The surface this binder covered was mostly helical. One stretch ran from a nonpolar leucine to a pair of glutamates, another displayed lysine, histidine and arginines, and loops lay between them in the sequence. It belonged to an Rrf2 family transcriptional regulator from an Omnitrophica bacterium.

Here is the target: MLTGTSLAAIRLLVFLSQCDPKTPISPRKVAEAIDESPTYLAKVANILTKAGILRSHRGVTGGMTLALDPADVTLLEVYEACQGKFLGDFCQEVPHDFPACAFHHAMKELHVAVSRVLARWTLEHLRQKPFSAEAVDSIIPCRLAVIRNAQTAMSEKE

And here is the starting design, an 86-residue minibinder: SAQDRGRDTIFEFLYNFSSLGEQPPDDEPDFKAGLEALRAALAVLDNDSLRTLLGYFQRSRERWPQYAWLDQVVIDAIKAQLEANA

A model of the two together, with the target as the first chain:
Amino acid sequence: MLTGTSLAAIRLLVFLSQCDPKTPISPRKVAEAIDESPTYLAKVANILTKAGILRSHRGVTGGMTLALDPADVTLLEVYEACQGKFLGDFCQEVPHDFPACAFHHAMKELHVAVSRVLARWTLEHLRQKPFSAEAVDSIIPCRLAVIRNAQTAMSEKE
Amino acid sequence: SAQDRGRDTIFEFLYNFSSLGEQPPDDEPDFKAGLEALRAALAVLDNDSLRTLLGYFQRSRERWPQYAWLDQVVIDAIKAQLEANA
Repeated sequence: MLTGTSLAAIRLLVFLSQCDPKTPISPRKVAEAIDESPTYLAKVANILTKAGILRSHRGVTGGMTLALDPADVTLLEVYEACQGKFLGDFCQEVPHDFPACAFHHAMKELHVAVSRVLARWTLEHLRQKPFSAEAVDSIIPCRLAVIRNAQTAMSEKE
Repeated sequence: SAQDRGRDTIFEFLYNFSSLGEQPPDDEPDFKAGLEALRAALAVLDNDSLRTLLGYFQRSRERWPQYAWLDQVVIDAIKAQLEANA
């Protein structure tokens, strides 16, 4: 369901949410911190900037900052920035004299459940618990932390 | 939870009407019933949730023009609920 682009966007956003919101951070520094290629990170950052989630700052002290309070950034909006509008279009307008088929009902249930979950969870929730102490102390690794085990700054400090 | 059921109803409203190219008349029976359900769902959400959703729909309206009429219906309903809560 979430693509590699969406996952990279989430990792980028969680990292920035833990930084001073007033201090722009260069794309290169962010790429190093989350162990992503600078070219790929720049692509992801541009997507988020066009969606109004990031702000780009020009100049020698430039870089990127969050454009929104973490509490206002839903996972649904991050998903849609990376993957497009999340609306079901499997079924066209159903005539009043025809009942919705079982497939339409199933797709509506799926859409509603996914939208509810993605719209409820925010970047602030992820910021407050970015790295479970249980995940660090167990054999069950956090997907967001997998690459960070290679010496990233994010949530690796003890 | 009541807030989760409220969110379900909001996104069901969007799903049900997303294939239309324009807003139906307010007295169209399905849309009228949808609006009533939408207003009831918004009434169970707290103001923080309402403000987060308001921002989301305002940005969505600008980003996807083909759904802007539908986003606007929800935006107007959220603003009305926030005003009623004040």

Every structure and every change in binding came from computation, not experiment. The binder's first helix lay along target residues 104 to 120, while its third helix and the following loop faced target Glu77, Glu80 and Lys85. Throughout, the mutated residues were the binder's and their partners were the target's. Each mutant was compared with the best design up to that point, which I'll call the parent sequence.

With histidine in place of Tyr15 and isoleucine in place of Leu20, predicted binding came out about equal to the parent sequence's. The tyrosine had rested against target Gly88, His104, Met107, Lys108 and His111. The smaller ring kept Lys108 and found Phe90, perhaps a fair exchange, while position 20 made no lasting contact either way. The parent stayed.

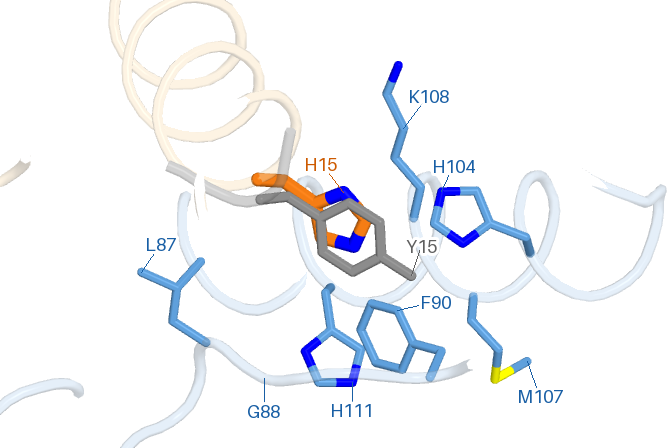
Histidine in place of Tyr15 near target Phe90, His104, Lys108 and His111, with the old side chain gray, the new one orange and target residues blue. Only one of the repeated predictions is pictured each time, with dashes for its possible hydrogen bonds; the text counts only contacts that most of the models share.

The mutant with alanine in place of both Arg7 and Leu14, and methionine in place of Ser60, seemed to bind far less strongly in the prediction. It could not be placed reliably on the target. Arg7 had leaned on target Arg116 and Arg120, and Ser60 had hydrogen-bonded to Lys85, so both helices may have lost support.

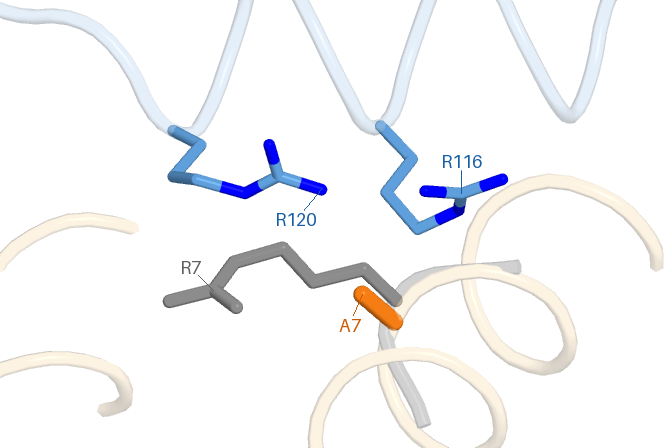
Alanine in place of Arg7, beside target Arg116 and Arg120.

Lysine in place of Asp4, glutamate in place of Arg7 and isoleucine in place of Leu20 were together predicted to be very unfavorable to binding. No dependable complex emerged. Glutamate might have suited the target's arginines, but lysine put a positive charge where Asp4 had formed a salt bridge with Arg120.

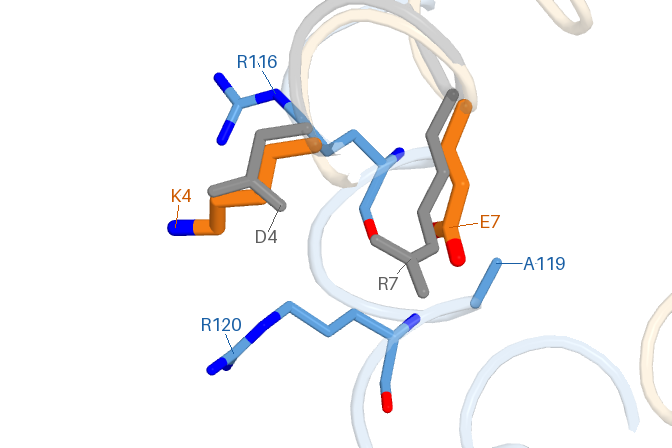
Glutamate in place of Arg7 and lysine in place of Asp4, laid onto the parent's pose near target Arg116 and Arg120.

As long as it carried tyrosine in place of Phe11, valine in place of Leu14 and lysine in place of Ser18, the binder was expected to underperform the parent badly. Its position became uncertain. Phe11 had nestled among target Leu76, Ser115, Arg116 and Ala119, possibly with no room for a hydroxyl, and lysine brought a charge toward nonpolar Leu87.

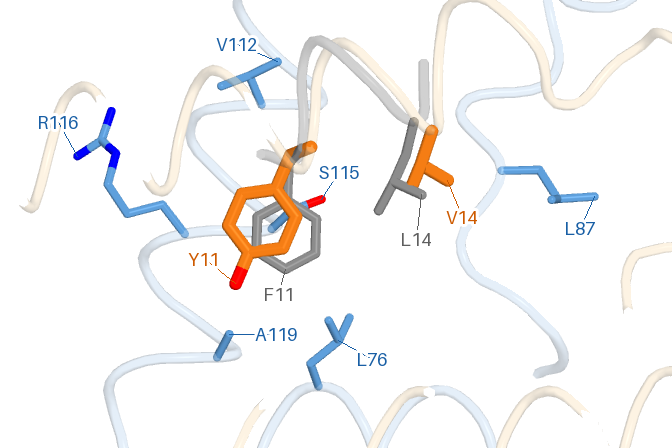
Tyrosine in place of Phe11 and valine in place of Leu14, with target Leu76, Leu87, Ser115, Arg116 and Ala119.

Taken as a set, threonine in place of Asp30, lysine in place of Thr52 and asparagine in place of Arg59 appeared to disfavor modelled binding strongly. Again there was no trustworthy pose. Arg59 had lain against target Leu68 and paired with Glu77, and a short, neutral asparagine probably could not fill that role.

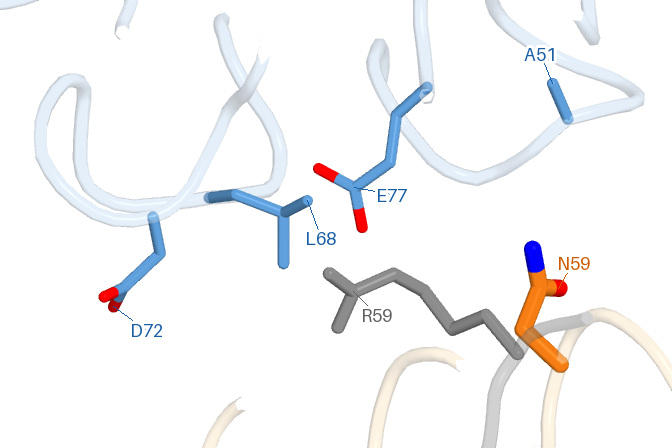
Asparagine in place of Arg59, near target Leu68, Asp72 and Glu77.

With proline in place of Asp8, leucine in place of Phe11 and glutamine in place of Asp71, the binder was predicted to fall far behind the parent. It found no settled position. Proline tends to disrupt helices, and here it also removed the charge that had paired with target Arg116, while leucine gave up the aromatic ring one turn along.

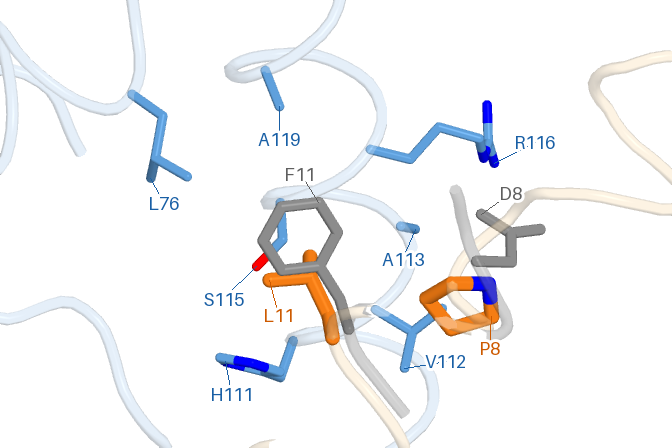
Leucine in place of Phe11 and proline in place of Asp8, laid onto the parent's pose near target Val112, Ser115 and Arg116.

With glutamine in place of Arg7, aspartate in place of Glu12 and isoleucine in place of Leu14, computed binding came out weaker. Aspartate preserved the salt bridge to target Lys108, and isoleucine still only grazed Leu87. Glutamine relieved the like-charge encounter with Arg120 but no longer rested against it, which may have cost more. The starting design remained the parent.

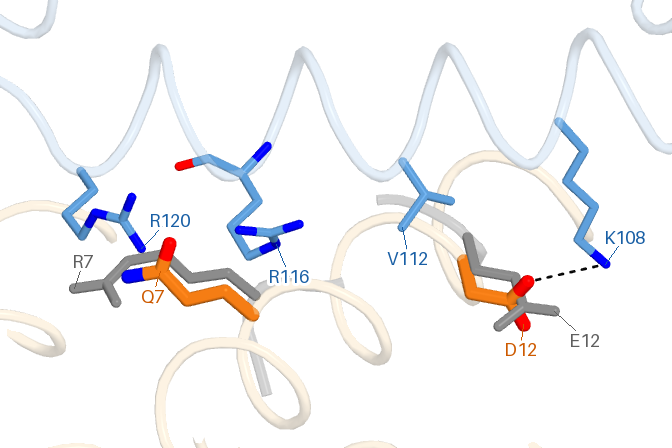
Glutamine in place of Arg7 and aspartate in place of Glu12, with target Lys108, Arg116 and Arg120.

The mutant with glutamine in place of Leu14 and phenylalanine in place of Trp64 seemed, by prediction, to bind more strongly, and it became the parent sequence. Phenylalanine kept tryptophan's contacts with target Glu80 and Lys85 and added Gly84, while glutamine only brushed Leu87. Binder Arg63 also gained a salt bridge to Glu77 and a hydrogen bond to the Ala51 backbone. Perhaps the smaller ring seated better, though either mutation could have contributed.

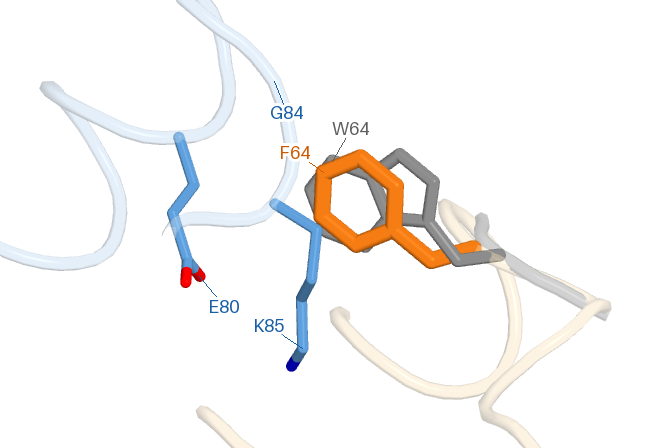
Phenylalanine in place of Trp64, beside target Glu80, Gly84 and Lys85.

Arginine in place of Tyr56, leucine in place of Phe64 and alanine in place of Tyr67, when put into this new parent, were computed to be highly unfavorable. No convincing arrangement was found. These aromatic rings had covered the target around Leu76, Glu80, Lys85 and Leu87, and a positive charge near the glutamates apparently could not make up for them.

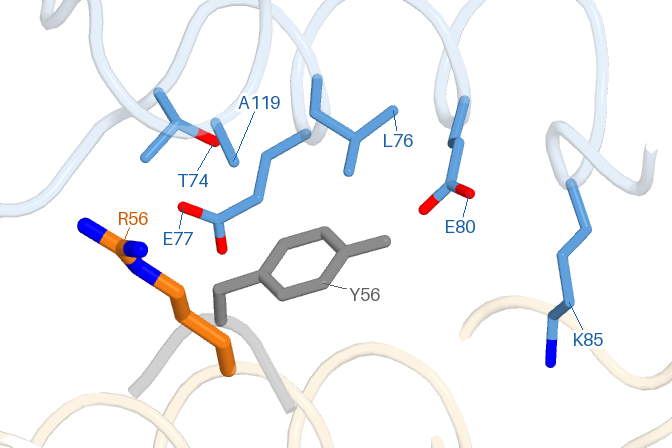
Arginine in place of Tyr56, near target Leu76, Glu77 and Glu80.

As long as leucine in place of Arg7, valine in place of Asp8 and histidine in place of Phe17 were included, the binder was predicted to underperform the parent. Leucine scarcely reached target Arg116 and Arg120, valine kept its packing but lost the salt bridge to Arg116, and histidine let go of His96. Nonpolar bulk seemed a poor substitute for reach and charge.

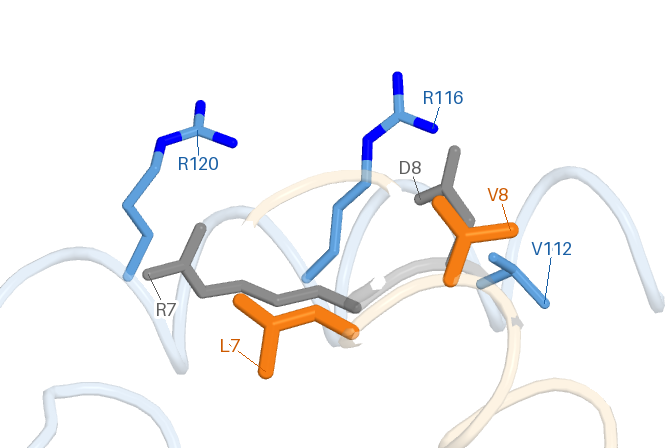
Valine in place of Asp8 and leucine in place of Arg7, with target Val112, Arg116 and Arg120.

Taken together, aspartate in place of Phe11 and lysine in place of both Tyr15 and Arg59 appeared to disfavor predicted binding heavily. The binder had no reliable placement. Two rings on the first helix had become charges, including a lysine facing target Lys108, which plausibly undermined that helix's packing.

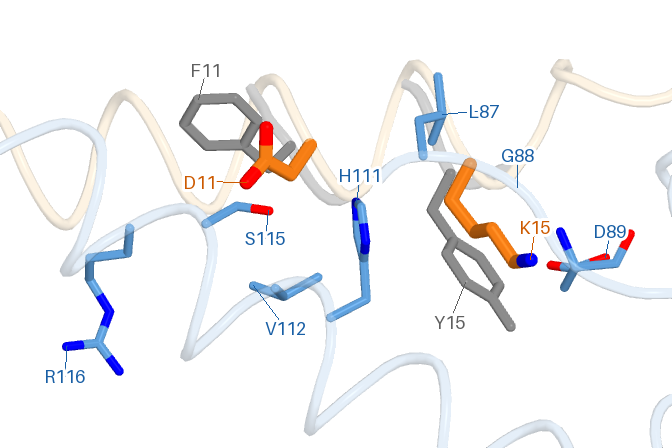
Lysine in place of Tyr15 and aspartate in place of Phe11, laid onto the parent's pose near target Leu87, His111 and Arg116.

With phenylalanine in place of Tyr15 and arginine in place of Asp30, the modelled binder appeared to underperform the parent. Yet phenylalanine kept the tyrosine's neighbors and added target Phe90, and arginine traded a like charge near Asp97 for a salt bridge with Glu93. Binder Tyr67 lost its hydrogen bond to Gln92, but the contacts offered no clear explanation.

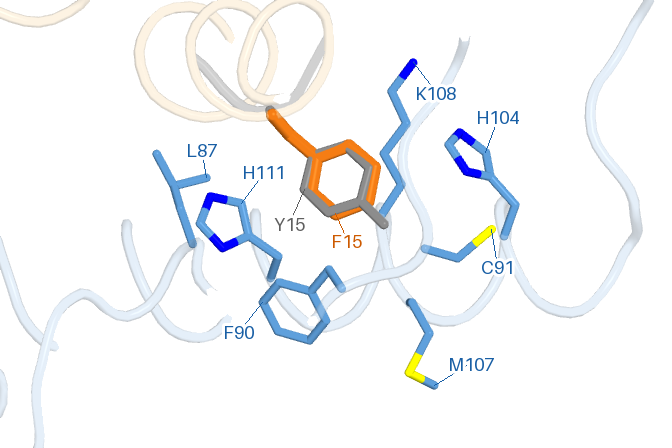
Phenylalanine in place of Tyr15, among target Phe90, His104, Met107, Lys108 and His111.

With glutamine in place of Asp4 and glutamate in place of Asp8, predicted binding came out far weaker. Glutamate still paired with target Arg116, but glutamine lost the salt bridge to Arg120, and binder Arg7 came away from both arginines. These modest mutations may have loosened the whole start of the helix.

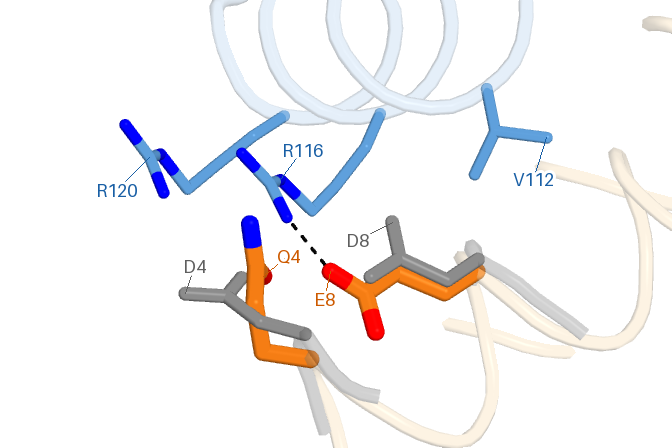
Glutamate in place of Asp8 and glutamine in place of Asp4, with target Val112, Arg116 and Arg120.

The mutant with tyrosine in place of Arg7, aspartate in place of Asn16 and arginine in place of Asp30 seemed to bind more strongly in the model, and it took over as the parent sequence. Tyrosine lay against target Arg116, Ala119 and Arg120, offering a flat face without a repelling charge. Aspartate turned a hydrogen bond with Lys108 into a salt bridge, as binder Glu12 gave up its own and settled against Val112. Arg30 only skimmed His96 and had also appeared in a weaker mutant, so I would suspect the other mutations, though neither was tested alone.

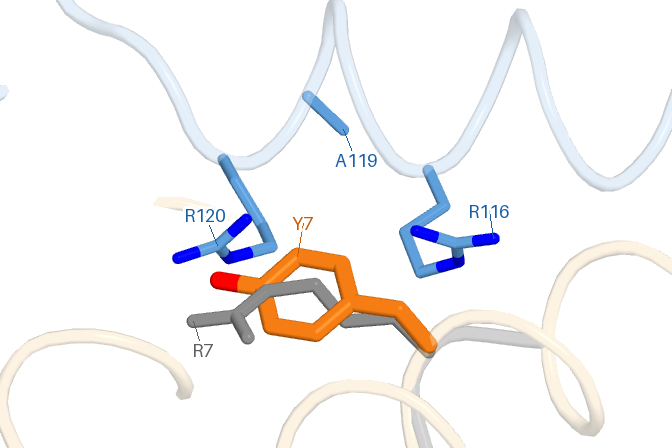
Tyrosine in place of Arg7, beside target Arg116, Ala119 and Arg120.

Arginine in place of Glu28 and leucine in place of Phe64, when added to that parent, were predicted to be unfavorable. Position 28 lost only a glancing touch with target His96. Leucine kept Lys85 but no longer covered Glu80 or Gly84, and nearby hydrogen bonds from binder Thr52, Ser60 and Arg63 disappeared, suggesting that the ring had steadied this region.

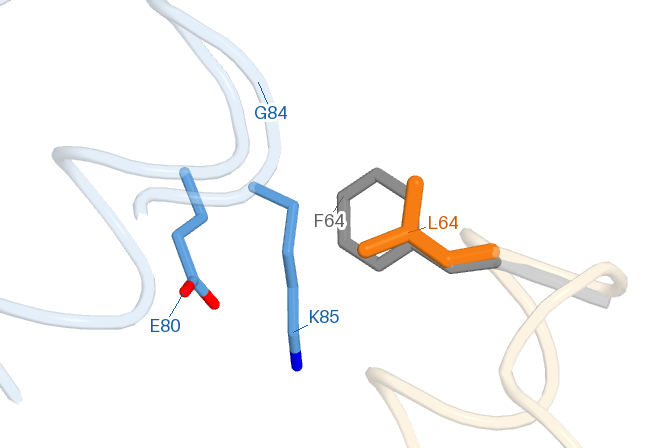
Leucine in place of Phe64, near target Glu80, Gly84 and Lys85.

As long as it had aspartate in place of Glu12, phenylalanine in place of Tyr56 and asparagine in place of Phe64, the binder was expected to trail the parent. Position 12 regained a salt bridge to target Lys108 but left Val112. Phenylalanine packed as the tyrosine had, without its hydrogen bond to Glu80, and asparagine, like leucine before it, held only Lys85. New polar contacts from binder Ser60 and Arg63 to Glu80 apparently did not compensate.

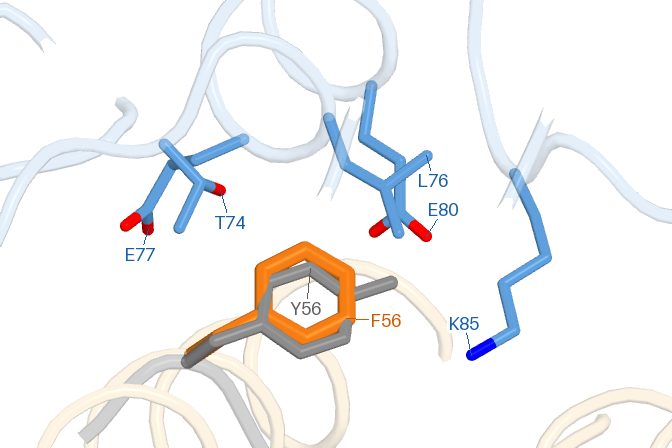
Phenylalanine in place of Tyr56, with target Leu76, Glu77 and Glu80.

Taken as a pair, glutamine in place of Thr52 and aspartate in place of Tyr56 appeared to disfavor computed binding severely. No credible complex formed. Thr52 had hydrogen-bonded to the backbone of target Ala71, and aspartate replaced a well-packed ring with a negative charge that Glu77 and Glu80 would probably repel.

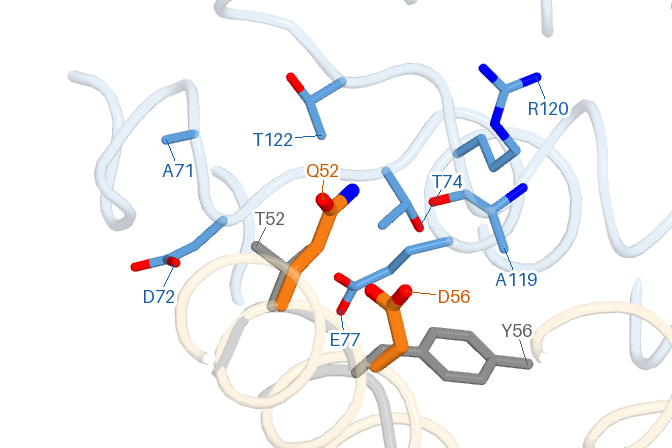
Aspartate in place of Tyr56 and glutamine in place of Thr52, laid onto the parent's pose near target Ala71, Asp72 and Glu77.

With asparagine in place of Thr52 and lysine in place of Arg59, the binder appeared to underperform the parent in the prediction. Asparagine lost the hydrogen bond to the target's Ala71 backbone. Lysine kept the salt bridge to Glu77 and the bond to the Asp72 backbone but lost Leu68, so preserving the charge may not have been enough. The parent stayed.

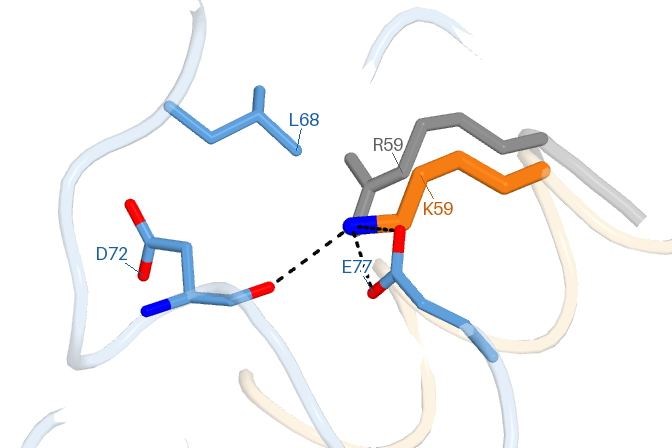
Lysine in place of Arg59, near target Leu68, Asp72 and Glu77.

The best design overall therefore carried Tyr7, Gln14, Asp16, Arg30 and Phe64. It was predicted to bind far better than the starting design, with a confidently modelled interface.

Here is its sequence: SAQDRGYDTIFEFQYDFSSLGEQPPDDEPRFKAGLEALRAALAVLDNDSLRTLLGYFQRSRERFPQYAWLDQVVIDAIKAQLEANA

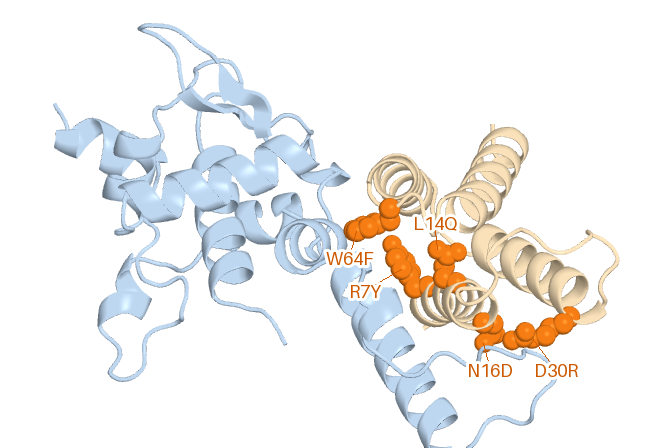
The whole final complex, with the target pale blue, the binder pale orange and the side chains that differ from the start as orange spheres.

So what did this target want? Since mutations always came in groups, I can only infer individual preferences. On the binder's first helix, the predictions favored acids facing the target's positive charges: Asp4 for Arg120, Asp8 for Arg116 and Asp16 for Lys108. Between them they favored rings, with Tyr7 against the arginines, Phe11 by Leu76 and Ala119, and Tyr15 by His104 and His111, although histidine was tolerated at position 15.

On the third helix and its loop, they favored Thr52 for the target's Ala71 backbone, Tyr56 to cover Leu76 and hydrogen-bond to Glu80, Arg59 and Arg63 for Glu77, and Ser60 for Lys85. Phe64 and Tyr67 supplied aromatic cover from Glu80 to Leu87. The predictions argued against removing the acids at positions 4 and 8, putting proline in the first helix, replacing the rings at 11, 15 or 56 with charges, and giving up the ring at 64.